User: The target is a YdhG-like domain-containing protein: MAELKTQENDANVKKFIHEFANSEQKITDSLILLDLMEKVTGFEPKMWGPSIIGFGKYHYKSERSKQEGDWPLVGFSPRKTAISLYIYSGGANQDDLLNKLGKFKMGKGCIYVKKLSDIDPEILKKMVLSTMDFLQKKYGKLG
The starting antibody Fv, with heavy (HC) and light (LC) chains each numbered sequentially, is: VH: QITLKESGPTLVKPTQTLTLTCTVSGFSLADYAVHWIRQPPGKALEWLGVILKSGEKYYNAAFMSRLTITKDNSKNQVVLTMNNMDPVDTATYYCARSDDGEMSASYWGQGTLVTVSS VL: DIQMTQSPSSLSASVGDRVTITCKASQDIANLLAWYQQKPGKAPKLLIYDAFNRETGVPDRFSGSGYGTDFTFTISSLQPEDIATYFCQQVISFPLTFGQGTKLEIK

Structure prediction before any mutation:
Amino acid sequence: MAELKTQENDANVKKFIHEFANSEQKITDSLILLDLMEKVTGFEPKMWGPSIIGFGKYHYKSERSKQEGDWPLVGFSPRKTAISLYIYSGGANQDDLLNKLGKFKMGKGCIYVKKLSDIDPEILKKMVLSTMDFLQKKYGKLG
Amino acid sequence: QITLKESGPTLVKPTQTLTLTCTVSGFSLADYAVHWIRQPPGKALEWLGVILKSGEKYYNAAFMSRLTITKDNSKNQVVLTMNNMDPVDTATYYCARSDDGEMSASYWGQGTLVTVSS
Amino acid sequence: DIQMTQSPSSLSASVGDRVTITCKASQDIANLLAWYQQKPGKAPKLLIYDAFNRETGVPDRFSGSGYGTDFTFTISSLQPEDIATYFCQQVISFPLTFGQGTKLEIK
Repeated sequence: MAELKTQENDANVKKFIHEFANSEQKITDSLILLDLMEKVTGFEPKMWGPSIIGFGKYHYKSERSKQEGDWPLVGFSPRKTAISLYIYSGGANQDDLLNKLGKFKMGKGCIYVKKLSDIDPEILKKMVLSTMDFLQKKYGKLG
Repeated sequence: QITLKESGPTLVKPTQTLTLTCTVSGFSLADYAVHWIRQPPGKALEWLGVILKSGEKYYNAAFMSRLTITKDNSKNQVVLTMNNMDPVDTATYYCARSDDGEMSASYWGQGTLVTVSS
Repeated sequence: DIQMTQSPSSLSASVGDRVTITCKASQDIANLLAWYQQKPGKAPKLLIYDAFNRETGVPDRFSGSGYGTDFTFTISSLQPEDIATYFCQQVISFPLTFGQGTKLEIK
């Protein structure tokens, strides 16, 4: 049986932000994201592994590895070079939202912003809700 | 200049306890995490554990019963203790620095080969 | 534990060739993957973090990509000094496991 590798934990998320983020701007932006994502999702923030702040969870099963486990619905990590936003699912209408989001770089499956003021918070909220809707339709019960 | 250097015995007998010291320079242990990683000759890297800037520790469960990582920030030292050594523990042992959350190790010591044999 | 499987185990290529190495994770690790270069007798050197970011001082011929479970490391034009073993490492959850390595040789 494959072991679950990333799990939520109860570590103090605000302590993590102050200790891990490498600038006052990232600390400020992370605290705003914390509040925004908690309010939009209705889930308390939790640490997922050493550096991801996640909200809610769903149960996934990998078709390739036959692994299954829990993963946050959405989240972020204030990485060294940018804030990584885990808010993209590839679902319907998300490309339209991306066109309105603002200034960001797109990785394969995540969004990178230098600072939160580069993006529109209302579009960010819509992306979070869109991802939650996609995950509910694909995986069913959300937590 | 950021450096890490492993020191300790290079030959250990089976059942003995290995103690290795990582001496760091150019940064404060209060600001960074330090990992211990080993590599048996010709084989893959194995992550052993980390001590975070706070002193909080995480160990690989495969070694957890025999492994202790401690540090002394004032001495710039991180210490690995591994009990009950066996010939399969023969490896080059590295200490390496990362940020607490990033966890990818950007600075490594040169490593020290520890041979476990009679 | 998350298993990291690299492919190929070894390869030979000519100077100037494009070289591609893959790393597959046994579960979703988002973009939290690092690539290291290890020359014979030396400690590993971090090349790529967060799947695609080059570490300071790393030549731009080295690149990475991927998300989820499938990751790719590329050397766009192989140089003689690139002879090494390359390792991936997931950094999403403890233990922070490495792939088994890919030995790269020059023809």

Model: All structures and binding effects here are computed rather than measured, and may be mistaken.

User: Compared with the starting design, does LC N31→Q improve binding?

Model: Yes, predicted binding improves. In CDR-L1, N31 hydrogen-bonds to target Y86 and Y112 and rests against C110. Glutamine instead bonds to target S84 and Y86 and lies against Y86. Its extra methylene probably places the amide better among these hydroxyl groups. This mutant becomes the running best.

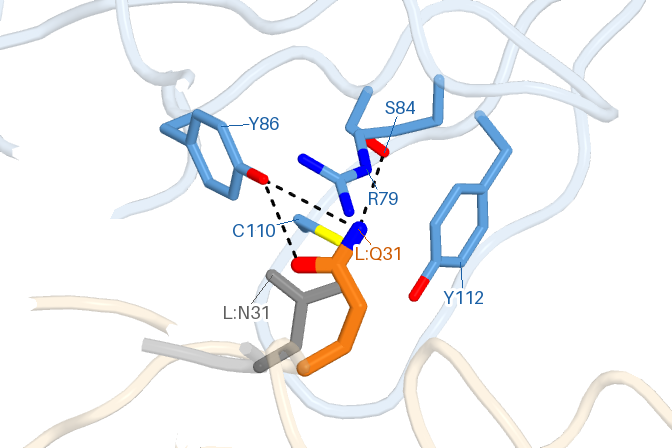
LC N31→Q, with the old side chain gray, the new one orange, and target S84, Y86, C110 and Y112 blue. The close-ups each come from a single predicted structure, whose polar contacts are dashed; some don't hold up in repeat predictions, and the text doesn't count them.

User: Does LC L32→T leave binding intact?

Model: No, it severely impairs predicted binding. This CDR-L1 leucine sits against target I52, and the mutant has no reliable bound structure. Threonine is shorter and more polar, so it likely cannot maintain that hydrophobic contact.

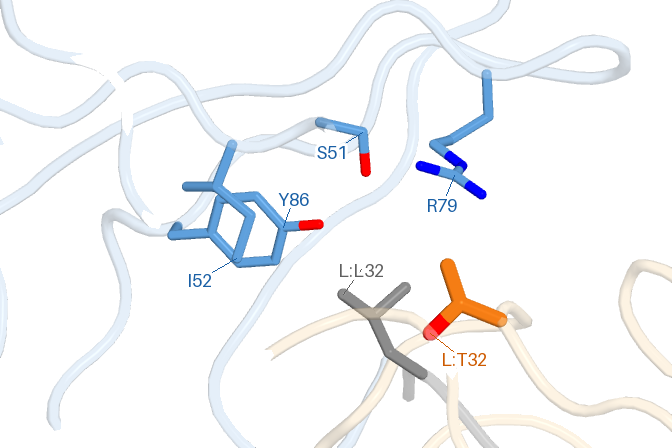
LC L32→T with target S51, I52, R79 and Y86.

User: Suppose I introduce HC G101→R and LC Y49→D. What happens to binding?

Model: Predicted binding falls sharply. G101 in CDR-H3 only grazes target F20, P50, S51 and R79, while LC framework Y49 brushes target K80 and T81. The mutant cannot be placed with confidence. Arginine might crowd the site or repel target R79, but the mutations' effects cannot be separated.

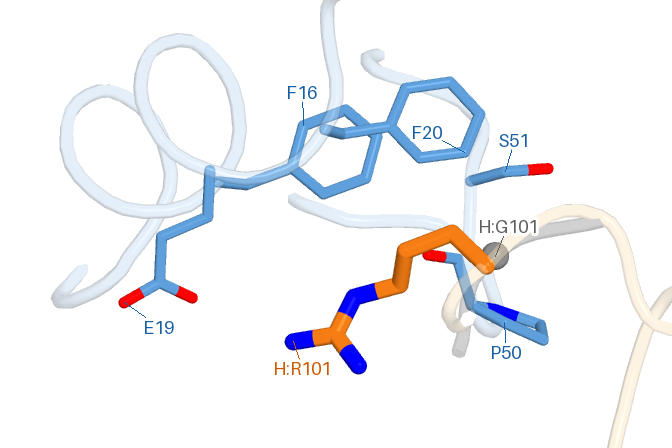
HC G101→R with target F20, P50 and S51.

User: Does LC Q31→V with LC L32→Y improve on the running best?

Model: No, modelled binding declines steeply, and no dependable complex emerges. Valine cannot form glutamine's hydrogen bonds to target S84 and Y86, and tyrosine may be too bulky for leucine's place beside target I52. Either CDR-L1 change could be responsible.

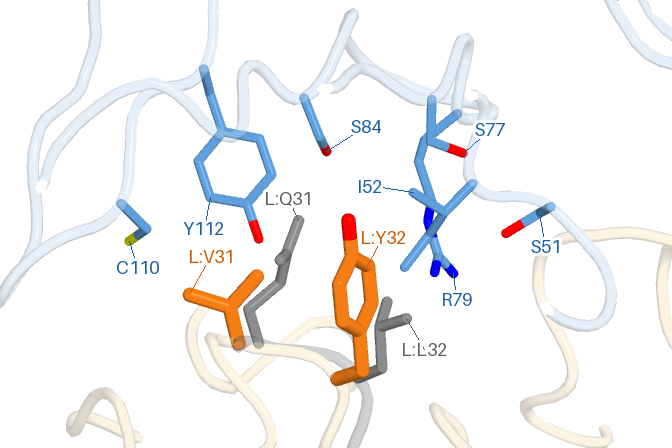
LC Q31→V and L32→Y with target I52, R79, S84 and Y112.

User: Is binding preserved with HC K53→R and LC Q31→H?

Model: No, it is predicted to suffer badly. K53 in CDR-H2 lies against target E19, and LC Q31 bonds to target S84 and Y86; where their replacements sit is uncertain. Arginine keeps the charge but has a broader tip, while histidine is less flexible than glutamine, so either might fit poorly.

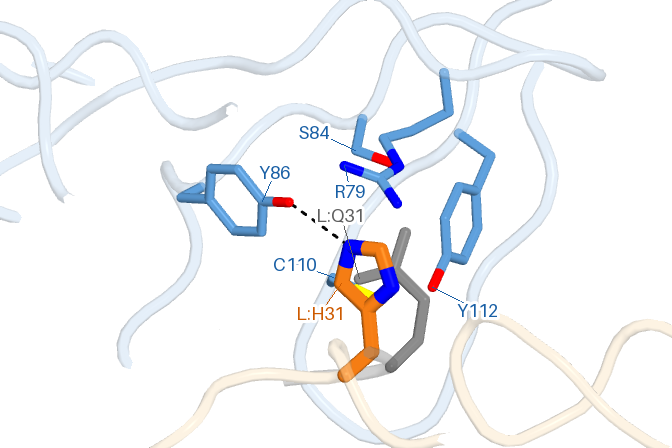
LC Q31→H with target S84, Y86 and Y112.

User: What happens if I introduce LC Q31→W and LC D50→R?

Model: Computed binding drops sharply, with no credible bound arrangement. D50 in CDR-L2 forms a salt bridge with target R79, which arginine would likely turn into repulsion. Tryptophan also replaces the amide that bonds to target S84 and Y86, so the charge reversal may not be the whole cause.

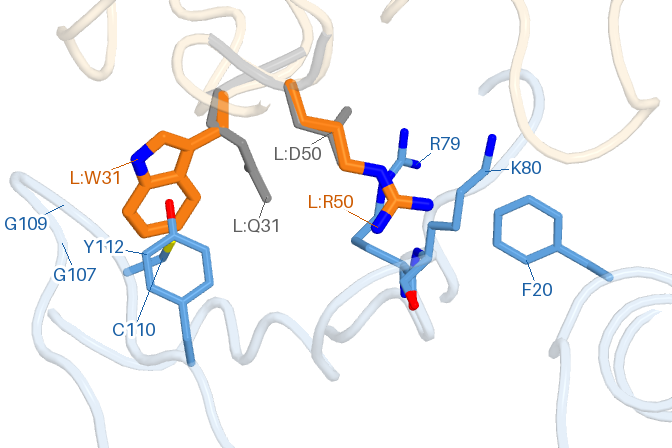
LC Q31→W and D50→R overlaid on the earlier design's pose, with target R79, C110 and Y112.

User: Does HC Y58→E with LC S93→Y bind better than the running best?

Model: No, predicted binding declines. In CDR-L3, the new tyrosine keeps serine's contact with target L4 and adds G49 and W71. In CDR-H2, however, Y58 leans on target K5, whereas glutamate finds no lasting partner. HC E102 also loses its hold on target K80. The losses apparently outweigh the added packing.

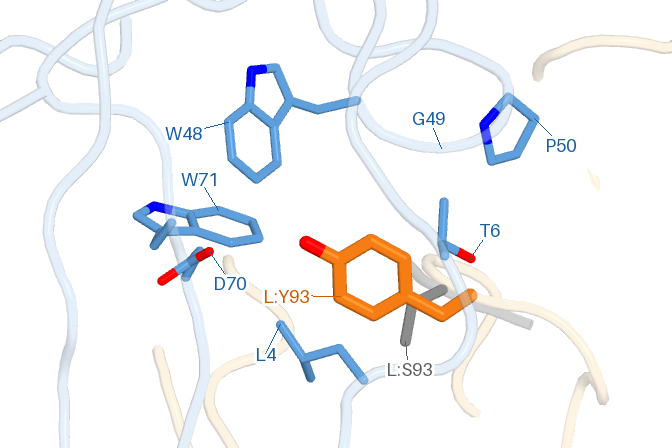
LC S93→Y with target L4, G49 and W71.

User: Do HC M103→Y and LC I92→K leave binding intact?

Model: Yes, and they greatly improve it in the prediction. In CDR-H3, M103 contacts target P50, while tyrosine spreads across F20, P50 and S51. In CDR-L3, lysine keeps isoleucine's contact with target W71 but gives up I52.

The antibody also shifts: HC L52 meets target E19, HC S54 hydrogen-bonds to it, and HC E56 forms a salt bridge with target K15, while HC E102 loses contacts with target F20 and K80. An aromatic ring plausibly suits the phenylalanine and proline surface, but neither mutation can be credited alone. Both join the running best.

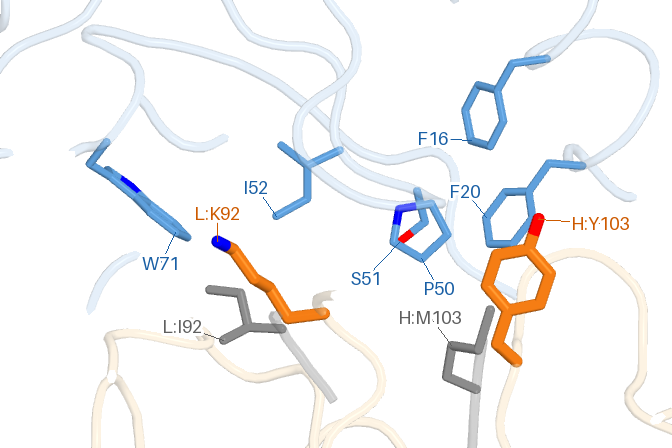
HC M103→Y and LC I92→K with target F20, P50, S51, I52 and W71.

User: Suppose I add LC L96→F. How does binding respond?

Model: Modelled binding decreases greatly. This CDR-L3 leucine hardly reaches target P50, and phenylalanine does settle against it. HC K53 and E102 also gain contacts with target F20 and K80, respectively. Yet HC L52 and S54 lose their contacts with target E19, and HC D100 leaves target N22. The larger ring seems to disturb the fit elsewhere.

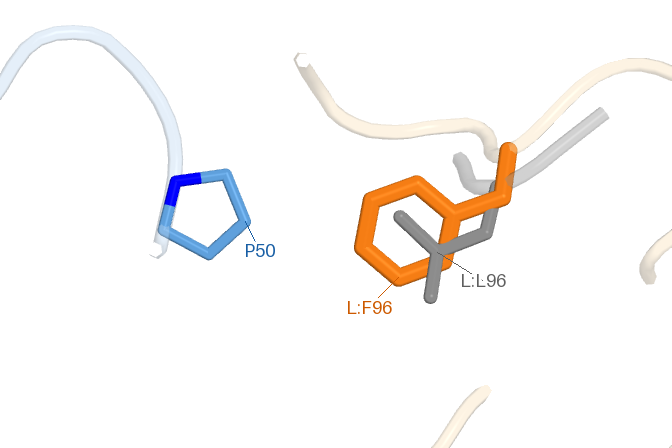
LC L96→F with target P50.

User: Compared with the running best, does HC D100→L improve binding?

Model: Yes, binding is predicted to improve. Both side chains at this CDR-H3 position touch target N22. With leucine, HC K53 gains a hydrogen bond to the backbone of target H18, and LC D50 nestles against target R79. Leucine may avoid the cost of partly burying a charge. It is carried forward.

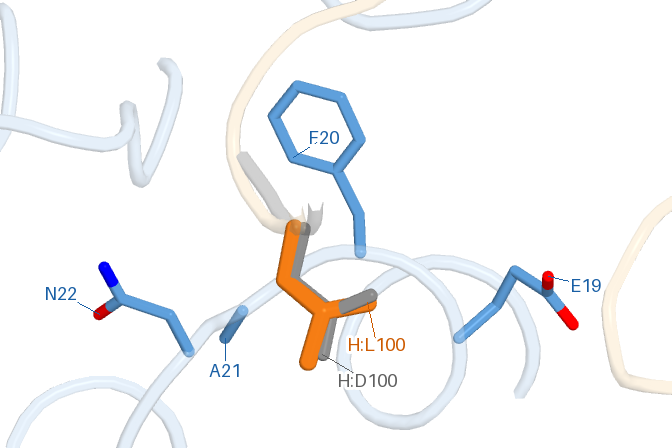
HC D100→L with target E19, F20, A21 and N22.

User: Does binding hold up with LC D50→Y?

Model: No, predicted binding is severely impaired, and no trustworthy complex results. Aspartate both touches target R79 and pairs with its charge. Neutral, bulky tyrosine cannot make that salt bridge, suggesting that this position needs a small acidic side chain.

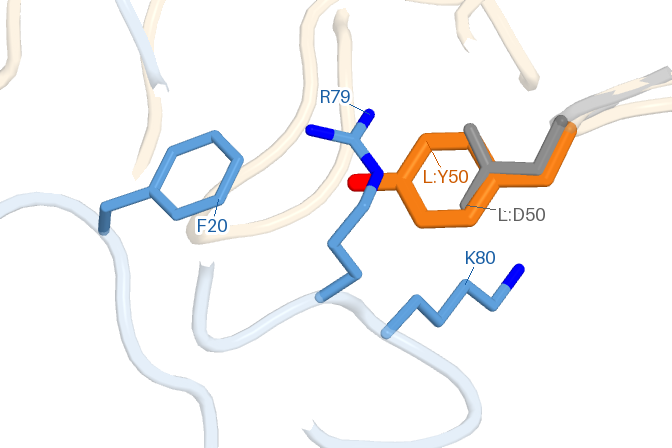
LC D50→Y overlaid on the earlier design's pose, with target F20, R79 and K80.

User: What happens with HC G101→L?

Model: Expected binding plummets. In the running best, this glycine's backbone hydrogen-bonds to the backbones of target F20 and K80. The mutant's placement is uncertain, but such a close approach probably leaves no room for a large side chain.

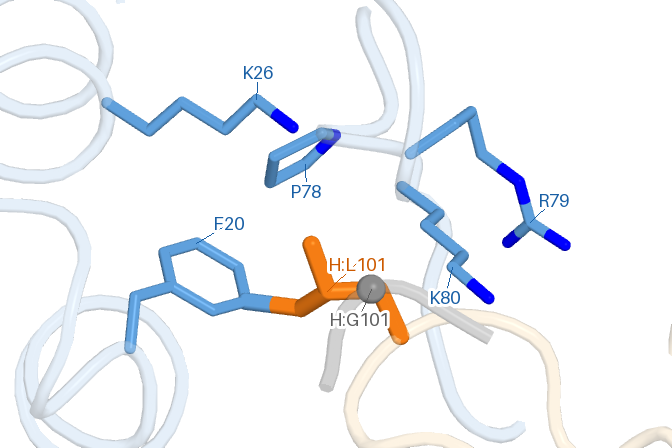
HC G101→L with target F20, R79 and K80.

User: Does LC F52→I improve on the running best?

Model: No, predicted binding is on a par. This CDR-L2 phenylalanine rests against target K105 and Y112, while isoleucine makes no persistent contact, so that packing appears to contribute little. The running best keeps phenylalanine.

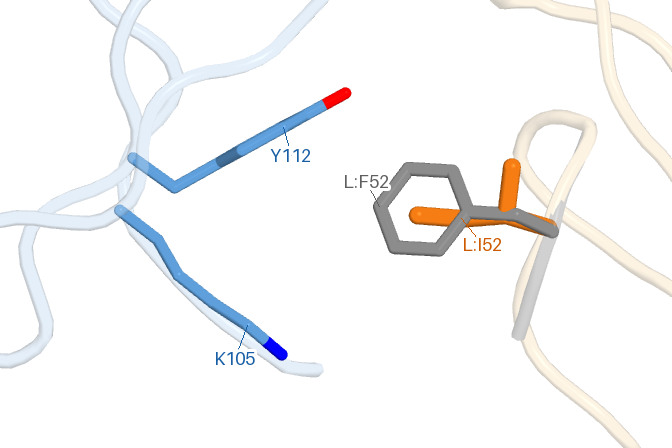
LC F52→I with target K105 and Y112.

User: Does LC F94→G leave binding intact?

Model: No, it greatly weakens computed binding, leaving no convincing bound structure. The CDR-L3 ring lies against target P50. Glycine removes that surface and may also loosen the loop.

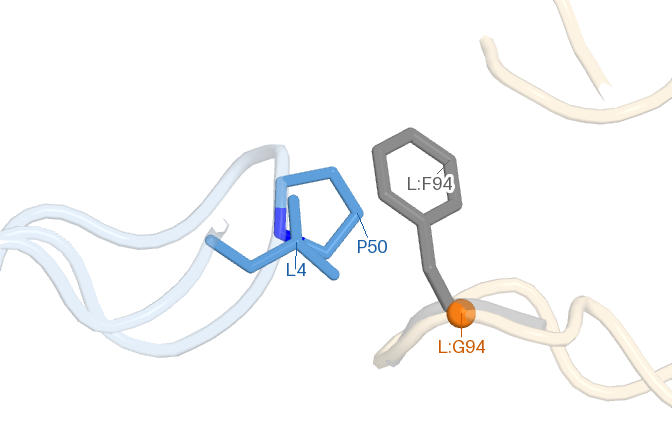
LC F94→G overlaid on the earlier design's pose, with target L4 and P50.

User: If I introduce HC L100→W, what happens to binding?

Model: Predicted binding decreases. Tryptophan touches target N22 as leucine does, but the backbone of HC S54 loses its hydrogen bond to target E19. The extra bulk gains no new partner and may nudge CDR-H2 out of position.

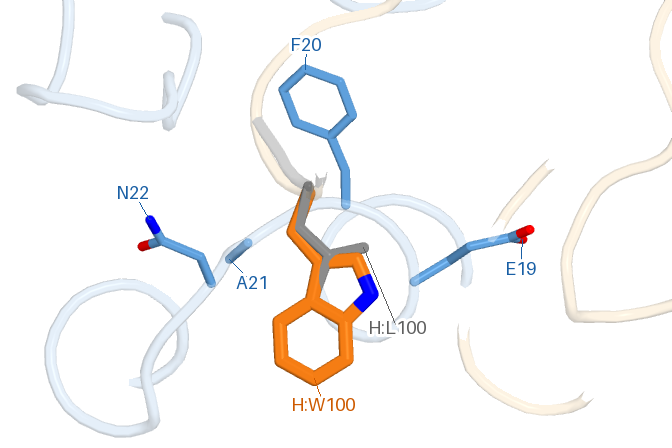
HC L100→W with target E19, F20, A21 and N22.

User: Does HC L100→M with LC Q31→V bind better than the running best?

Model: No, modelled binding declines sharply. Methionine retains the contact with target N22, but valine loses glutamine's bonds to target S84 and Y86 and merely skims Y112. LC L32 and D50 also lose packing against target R79, as does LC Y67 against target C110. This points toward the valine, although neither mutation is isolated.

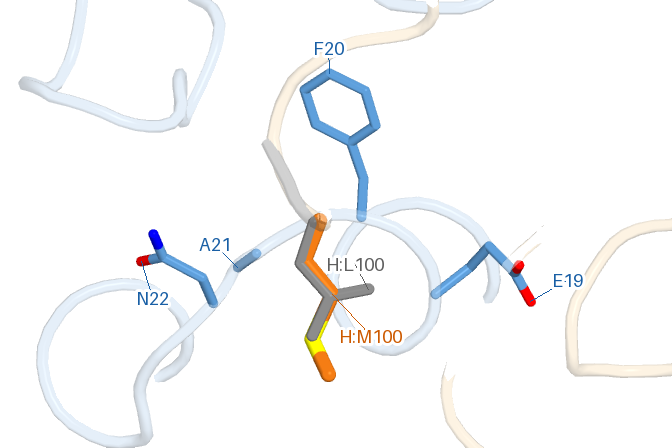
HC L100→M with target E19, F20, A21 and N22.

User: Which design is best overall?

Model: The one carrying LC N31→Q, LC I92→K, HC D100→L and HC M103→Y, which is predicted to bind far better than the start and has a confidently modelled interface. Its sequence is: VH: QITLKESGPTLVKPTQTLTLTCTVSGFSLADYAVHWIRQPPGKALEWLGVILKSGEKYYNAAFMSRLTITKDNSKNQVVLTMNNMDPVDTATYYCARSDLGEYSASYWGQGTLVTVSS VL: DIQMTQSPSSLSASVGDRVTITCKASQDIAQLLAWYQQKPGKAPKLLIYDAFNRETGVPDRFSGSGYGTDFTFTISSLQPEDIATYFCQQVKSFPLTFGQGTKLEIK

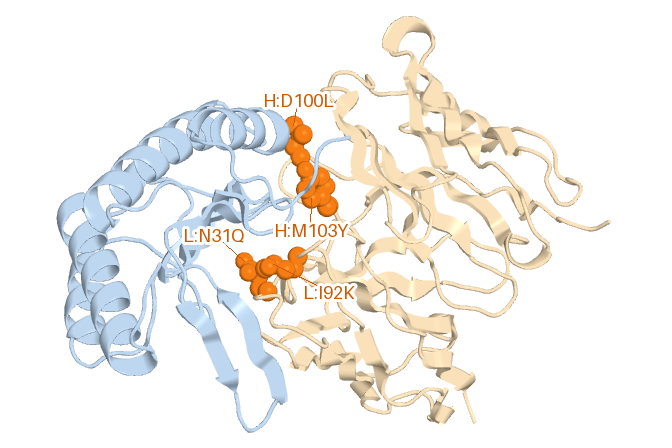
The whole final complex, with the target pale blue, the binder pale orange and side chains that differ from the start as orange spheres.

User: What does this target want from a binder?

Model: The predictions favor glutamine at LC 31 to bond with target S84 and Y86, leucine at LC 32 against target I52, and aspartate at LC 50 opposite target R79. Around target P50, they favor aromatic rings at LC 94 and HC 103, the latter supported only together with lysine at LC 92. HC 101 does best as glycine, close to the target backbone, and HC 100 as a medium-sized hydrophobic residue, leucine, beside target N22. LC 52 appears more tolerant.

They argue against removing the polar partners at LC 31 and 50, shrinking LC 32 or 94, or adding bulk at HC 100, HC 101 or LC 96. A larger side chain is expected to be a poor trade when it loosens the hold of CDR-H2 on target E19.